Designing a minibinder against a bacterial DUF503 domain-containing protein

This site on a bacterial DUF503 domain-containing protein asks a binder to satisfy several kinds of chemistry at once. A helix mixes acidic and basic side chains with small nonpolar patches, while the neighbouring loop and strand offer hydrophobic side chains and backbone groups available for hydrogen bonding. A charge that suits one spot can therefore be repelled a short distance away.

The target sequence is: MHAAALRVELRIPEARSLKAKRRVLQSVVSELRNRMSLSVAEIDHHDEWQRSTVGVAIVAGGNADLEKRIAAVRRMLSERVDLELLEIVLSHLEDPE

The starting binder, a helical design of 94 residues, is: SSRRERIRAEMKVSLEAALAIVEKVEALLEKAPDHPLLAKLKRQMARLKGEIGKILDEPERHSLSEARILLFEAQSGYPEAEKTLAAVRAELAQ

Predicted complex (target, then binder):
Amino acid sequence: MHAAALRVELRIPEARSLKAKRRVLQSVVSELRNRMSLSVAEIDHHDEWQRSTVGVAIVAGGNADLEKRIAAVRRMLSERVDLELLEIVLSHLEDPE
Amino acid sequence: SSRRERIRAEMKVSLEAALAIVEKVEALLEKAPDHPLLAKLKRQMARLKGEIGKILDEPERHSLSEARILLFEAQSGYPEAEKTLAAVRAELAQ
């Protein structure tokens, strides 16, 4: 089985309230869930305006496809103008080698 | 240990290829006009370069998949950097 979990650390520099932060996060979560068909949850920094930790789970039929999907998530987050990607911590279910 | 040596060698090849691409993007952006989208791209390239460097420094703490993921990201990032630069230049020419 080819599966991975991503712990995604984000900054939302333009957020001036928890409500403003939620708008950005809802857009990011919707893109990950609906356009990329991934399982997504907010997991930390719930009370901070400009920080969020988001968890993403990905399953794929092959190792190369898993790696390409992870790279696509990283790229999509990097390209968004409304947030800054700080770090992605990757955990594999098993060594993809 | 021969398997470990092959894995480290493959990681190094992937990371050096990724780094070369990042450096090409940085060179492309060095000549670019000041613009918020290009500044953000510069920051994202610096982050990616830092991530590549961390794995090169301590390869035993990382996986071949991690190295390949960074290479895939760098490879896809180069044409997007060119698109962003072209779009910014078109905007400023108006």

Every judgement of binding here, like every structure, comes from computation rather than measurement.

At the start, the binder's second helix presents Lys40, Arg43, Gln44, Arg47 and Glu51 to the target between Arg74 and Leu85. Its third helix lays Ser65, Arg68, Ile69, Phe72, Glu73 and Glu80 along the target helix. Each new design is made from the best design so far and compared with it.

The first design, Arg47→His in the second helix, is predicted to weaken binding. The arginine sits near the like charge of target Arg74, but it also hydrogen-bonds to target Ser78 and rests against Leu85. Histidine only grazes target Arg74 and Leu85, so the lost reach probably outweighs any relief from repulsion. Arg47 stays.

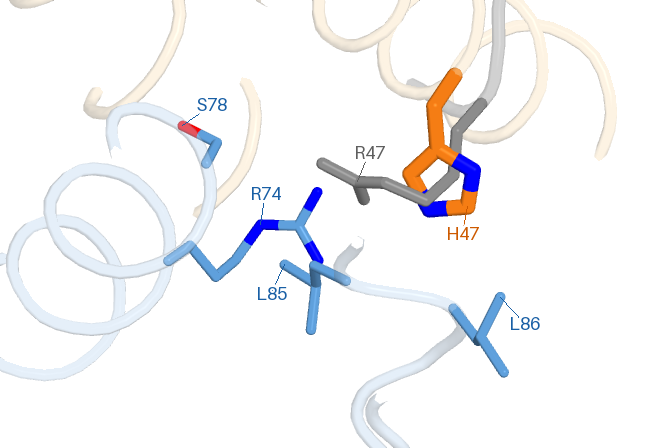
Arg47→His, with the old side chain in gray, the new one in orange, and target Arg74, Ser78, Leu85 and Leu86 in blue. Only one of the repeated predictions is pictured each time, with dashes for its possible hydrogen bonds; only those that persist from model to model count as bonds in the text.

Combining Leu48→Trp, Glu51→Gln and Arg68→Lys makes the design far less likely to bind, by the model. Beforehand, Leu48 just brushes target Arg74, Glu51 forms a salt bridge with that arginine, and Arg68 pairs with target Glu67. The variant cannot be placed reliably, so its contacts are unknown. Neutralizing Glu51 and adding a bulky ring nearby are both plausible costs.

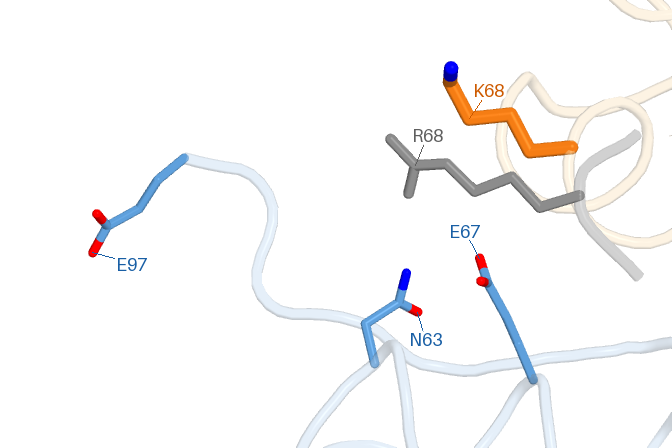
Binder Arg68→Lys with target Asn63, Glu67 and Glu97.

Glu80→His, in the binder's third helix, is predicted to be helpful. The glutamate faces another acid, target Glu79, whereas histidine lies against that residue and hydrogen-bonds to it. Exchanging a repulsion for a polar partnership is the likely benefit. Elsewhere, binder Leu37 gains contact with target Val81, and Gln44 bonds to the backbone of target Leu85. This becomes the best design so far.

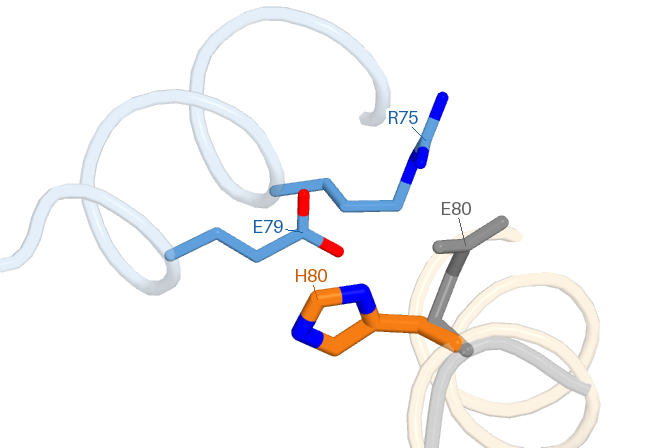
Binder Glu80→His beside target Arg75 and Glu79.

With His80 in place, Arg47→Val, Glu66→Phe and Ile69→Phe together are expected to hurt badly. Arg47 lies against target Leu85, Glu66 hardly reaches target Leu90, and Ile69 nestles among target Glu67, Ile70 and Ala71. No dependable complex emerges for the variant. Valine may be too short for the strand, or a ring at position 69 too large for the helix surface, but the effects cannot be separated.

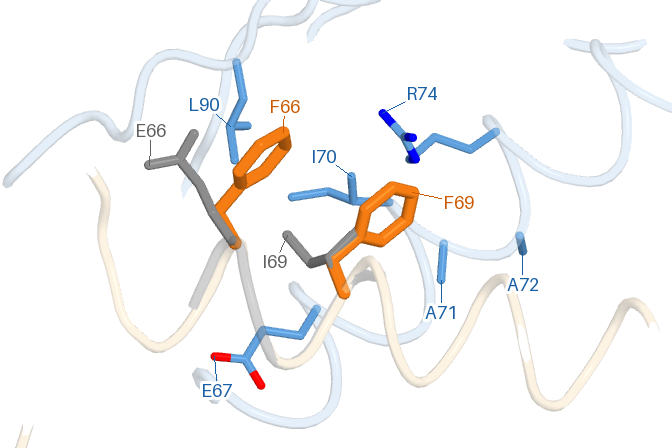
Ile69→Phe and Glu66→Phe overlaid on the earlier pose, near target Glu67, Ile70, Ala71 and Leu90.

The design carrying Gln44→Tyr, Glu73→Tyr and His80→Lys is predicted to bind much more weakly. It replaces a glutamine bonded to target Glu84 and the Leu85 backbone, an acid paired with target Arg74, and the histidine bonded to target Glu79. Lysine could in principle suit Glu79, which casts suspicion on the tyrosines, although the model gives no trustworthy arrangement in which to check.

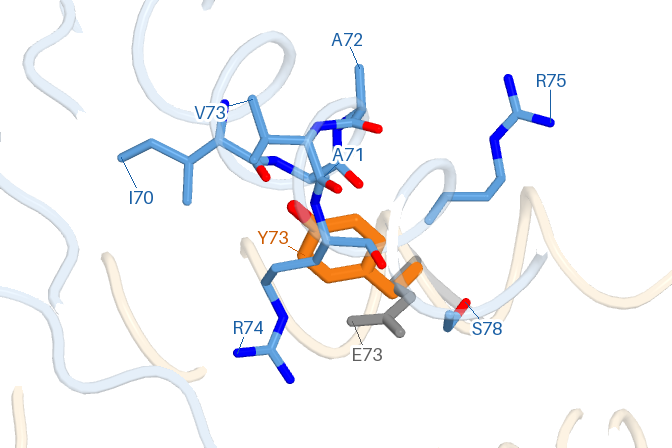
Glu73→Tyr superimposed on the earlier pose, with target residues including Ala71, Arg74, Arg75 and Ser78.

Leu37→Phe, Ile69→Val and Glu73→Ile are jointly predicted to be very harmful. The original residues meet target Val81, the patch around target Ile70, and target Arg74, respectively, and the variant's placement is uncertain. As in the previous design, position 73 loses its charge, suggesting that nonpolar bulk is a poor replacement for its salt bridge.

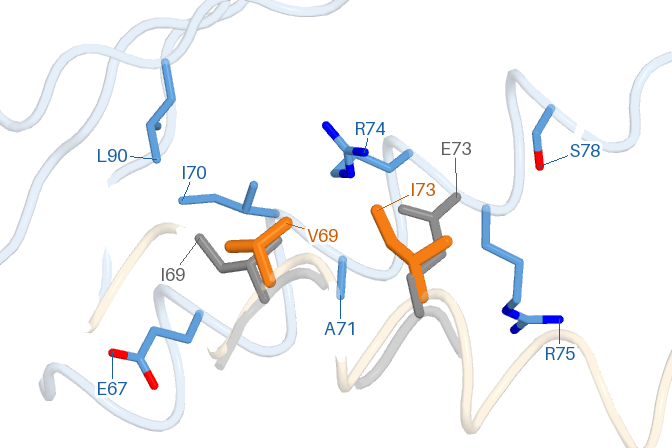
Ile69→Val and Glu73→Ile laid onto the earlier pose, facing target Glu67, Ile70, Ala71 and Arg74.

Shortening three side chains with Glu51→Asp, Ile69→Val and Glu73→Asp is expected to weaken binding greatly. The local contacts hardly explain it: both aspartates still pair with target Arg74, Asp73 also engages target Arg75, and valine touches the same residues as isoleucine. Farther off, however, Leu37 leaves target Val81, and Gln44 loses its bonds to target Glu84 and Leu85. Perhaps the shorter side chains keep their partners only by shifting the binder.

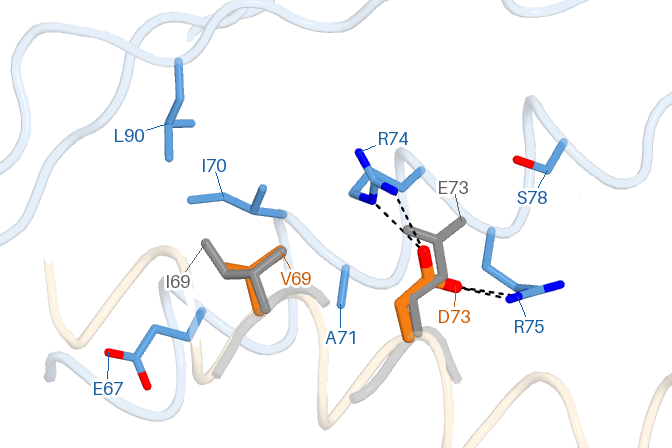
Ile69→Val and Glu73→Asp opposite target Glu67, Ile70, Ala71, Arg74 and Arg75.

Ser1→Pro is predicted to be harmless, though it brings no gain. Neither residue makes lasting contact with the target from the binder's amino terminus. The best design so far still carries only Glu80→His.

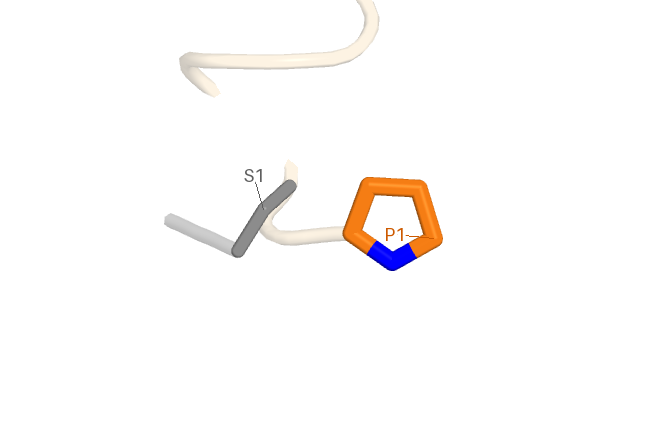
Ser1→Pro, with no target residue near enough to draw.

Together, Glu51→Asp, Ser65→Gln and His80→Asp make binding less likely, by the model. Asp51 keeps the bridge to target Arg74. Gln65 trades serine's hydrogen bond with target Glu67 for one with His92 and reaches Leu90, while Asp80 pairs with target Arg75 in place of Glu79. Binder Arg43 and Arg47 gain contacts too, but Leu37 loses target Val81, and Lys40 releases the backbone of target Arg80 and Leu83. That hold on the loop may be worth more than the additions.

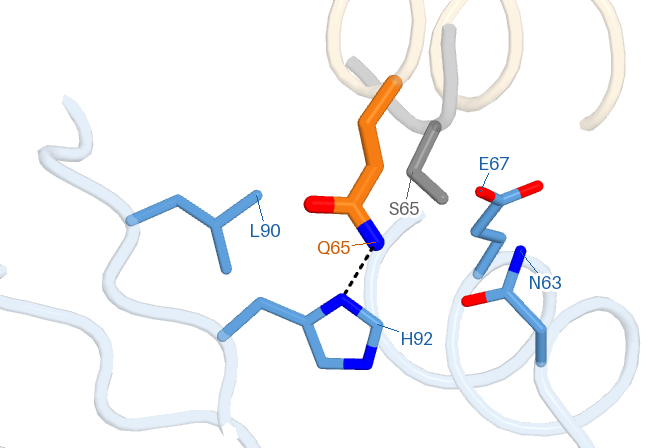
Ser65→Gln among target Asn63, Glu67, Leu90 and His92.

A design with Leu37→Gly, Arg68→Asn and His80→Asn is predicted to bind more weakly. Glycine gives up the contact with target Val81, and Asn68 offers target Glu67 a hydrogen bond instead of a salt bridge, while Asn80 still bonds to target Glu79. Ser65 picks up target His92, but Gln44 loses its bonds to target Glu84 and Leu85. Any of these losses could contribute.

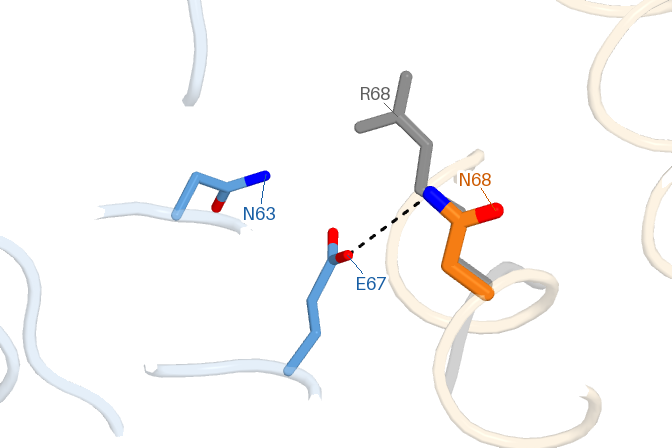
Arg68→Asn next to target Asn63 and Glu67.

Leu37→Lys, Phe72→Leu and Gly77→Ala are together predicted to strengthen binding. Lysine preserves the contact with target Val81, presumably through its hydrocarbon stem. Leu72 keeps phenylalanine's contacts with target Glu67 and Lys68 and adds Ala71. Position 77 has no steady partner before or after, though alanine generally stabilizes a helix better than glycine. New hydrogen bonds also link Lys40 and Gln44 to target Ser78, and Ser65 to target Asn63. No substitution can be credited alone, and all three join His80 in the best design so far.

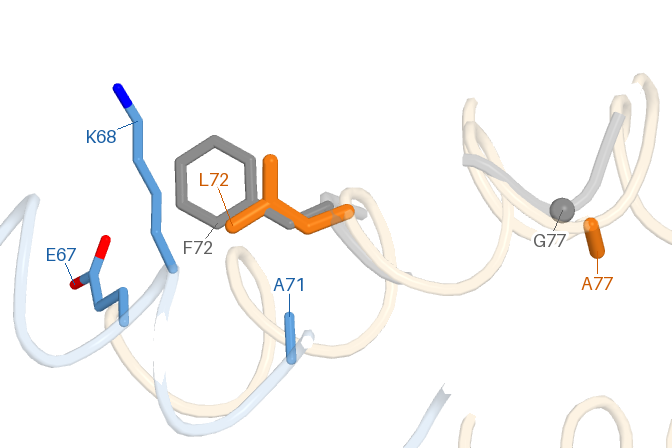
Phe72→Leu and Gly77→Ala with target Glu67, Lys68 and Ala71.

On this background, Gln75→Glu leaves predicted binding about the same. Although it lies in the binder's third helix, neither side chain steadily engages the target, so the added charge apparently matters little. It is not kept.

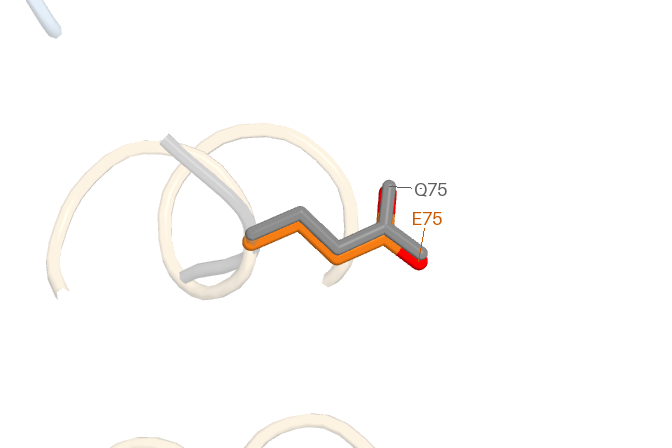
Binder Gln75→Glu, with no target residue within drawing range.

Ser63→Thr, in a binder loop, is expected neither to help nor to hurt. Serine only skims target His92, and threonine has no persistent contact, so there seems little to lose. The serine remains.

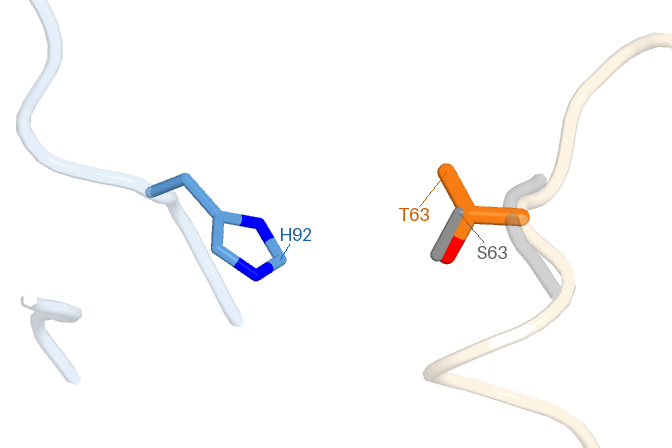
Ser63→Thr near target His92.

Making Ala20→Glu, Ile69→Leu and His80→Arg at once is predicted to be strongly harmful. Position 20, in the first helix, stays out of the interface, Leu69 touches the same patch as isoleucine, and the new arginine even forms a salt bridge with target Glu79. These contacts do not account for the drop. Hydrogen bonds do rearrange around target Ser78, and Gln44 loses target Glu84, which may signal a less favorable seating.

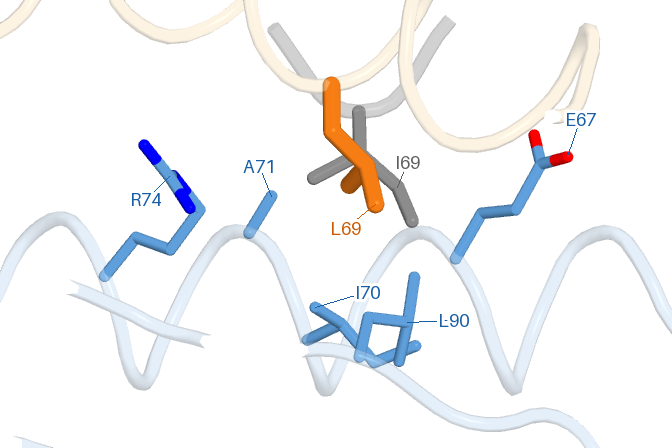
Ile69→Leu amid target Glu67, Ile70, Ala71, Arg74 and Leu90.

Glu51→Ile alone makes the design far less likely to bind, by the model. The salt bridge to target Arg74 gives way to a glancing contact. Gln44 also loses its bonds to the side chains of target Ser78 and Glu84, and takes over from Lys40 at the Ser78 backbone. Because this substitution is isolated, it is good evidence that the acid at position 51 helps hold the second helix in place.

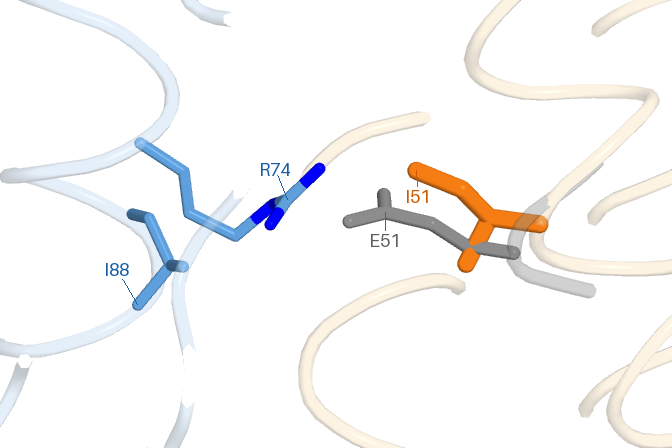
Glu51→Ile beside target Arg74 and Ile88.

Lys12→Arg, Gln44→Arg and Tyr78→Lys are predicted to be roughly neutral as a set. Binder positions 12 and 78 have no stable target contacts in either form. Arg44 gives up glutamine's hydrogen bonds but stays against target Ser78 and pairs with Glu79, while Lys40 gains a salt bridge to target Glu84. The new charge pairs plausibly offset the lost bonds, and the best design so far is unchanged.

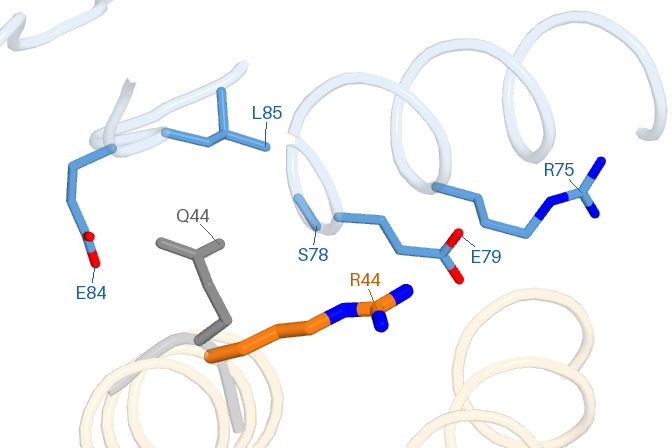
Gln44→Arg with target Arg75, Ser78, Glu79, Glu84 and Leu85.

Arg47→Met is expected to hurt considerably. Methionine removes the like charge near target Arg74 and still touches Leu85, but it loses target Leu86, and Gln44's hydrogen bonds to target Ser78, Glu84 and Leu85 disappear. Taken with the histidine result, this suggests that arginine's long reach across the strand matters more than its awkward charge.

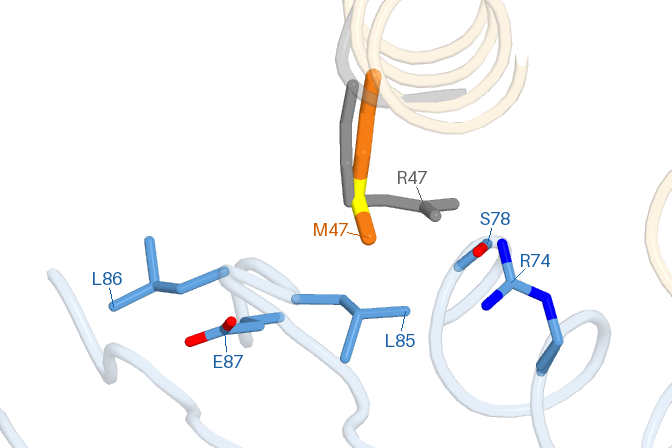
Arg47→Met facing target Arg74, Ser78, Leu85, Leu86 and Glu87.

With Gln44→Ile, Arg47→Trp and Arg68→Tyr, predicted binding falls sharply. The old side chains supply hydrogen bonds around target Ser78 and Glu84, packing against target Leu85 and Leu86, and a salt bridge to target Glu67. The model settles on no convincing complex, but isoleucine cannot make those side-chain bonds and tyrosine lacks the positive charge, so lost polar pairing is a reasonable guess.

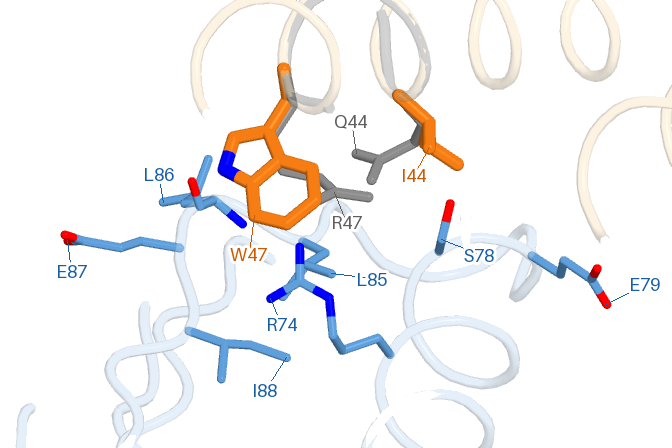
Arg47→Trp and Gln44→Ile placed on the earlier pose, near target Arg74, Ser78, Leu85 and Leu86.

The combination of Lys40→Tyr, Glu51→Leu and Ile69→Ala is predicted to weaken binding severely. Lys40 otherwise bonds to the backbone of target Ser78, Arg80 and Leu83, Glu51 pairs with target Arg74, and Ile69 covers the patch around target Ile70. The new contacts cannot be read with confidence. Losing the acid at position 51 might suffice, as it does with isoleucine, so the cost of the other substitutions is unresolved.

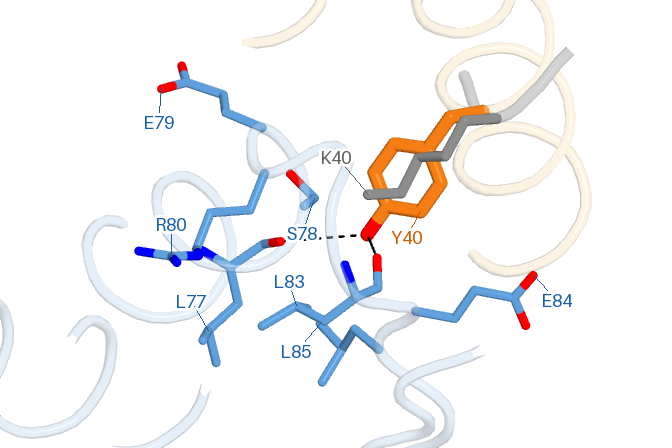
Lys40→Tyr with target residues including Ser78, Arg80, Leu83 and Glu84.

The best design overall carries Leu37→Lys, Phe72→Leu, Gly77→Ala and Glu80→His. Its interface is confidently modelled, and it is predicted to be far more likely to bind than the starting design.

Its sequence is: SSRRERIRAEMKVSLEAALAIVEKVEALLEKAPDHPKLAKLKRQMARLKGEIGKILDEPERHSLSEARILLLEAQSAYPHAEKTLAAVRAELAQ

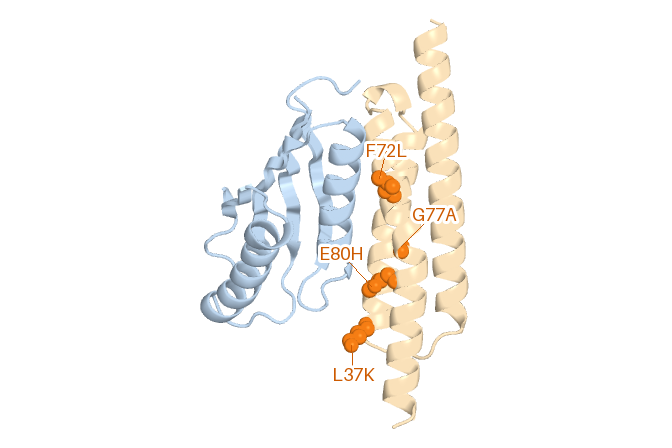
The final complex, with the target in pale blue, the binder in pale orange, and side chains that differ from the start as orange spheres.

On the binder's second helix, the predictions favor long, polar side chains. The clearest cases are a glutamate at 51 to pair with target Arg74 and an arginine at 47 to reach target Leu85 and Leu86. Lys40 bonds to the backbone of the target loop, Arg43 pairs with target Glu84, and Lys37 covers target Val81. Position 44 appears to suit a hydrogen-bond donor near target Ser78, either glutamine or, in one combination, arginine.

On the third helix, they favor histidine over glutamate at 80, opposite target Glu79. With less certainty, since these positions change only in combinations, they favor Ser65 and Arg68 at target Glu67, Glu73 at target Arg74, and the aliphatic Ile69 and Leu72 around target Ala71.

The predictions argue against replacing the charged contacts with nonpolar or aromatic bulk, and against shortening several interface side chains together. Peripheral substitutions on their own offer little, and a new salt bridge is no assurance of better predicted binding when the hydrogen bonds of Lys40 or Gln44 are lost along the way.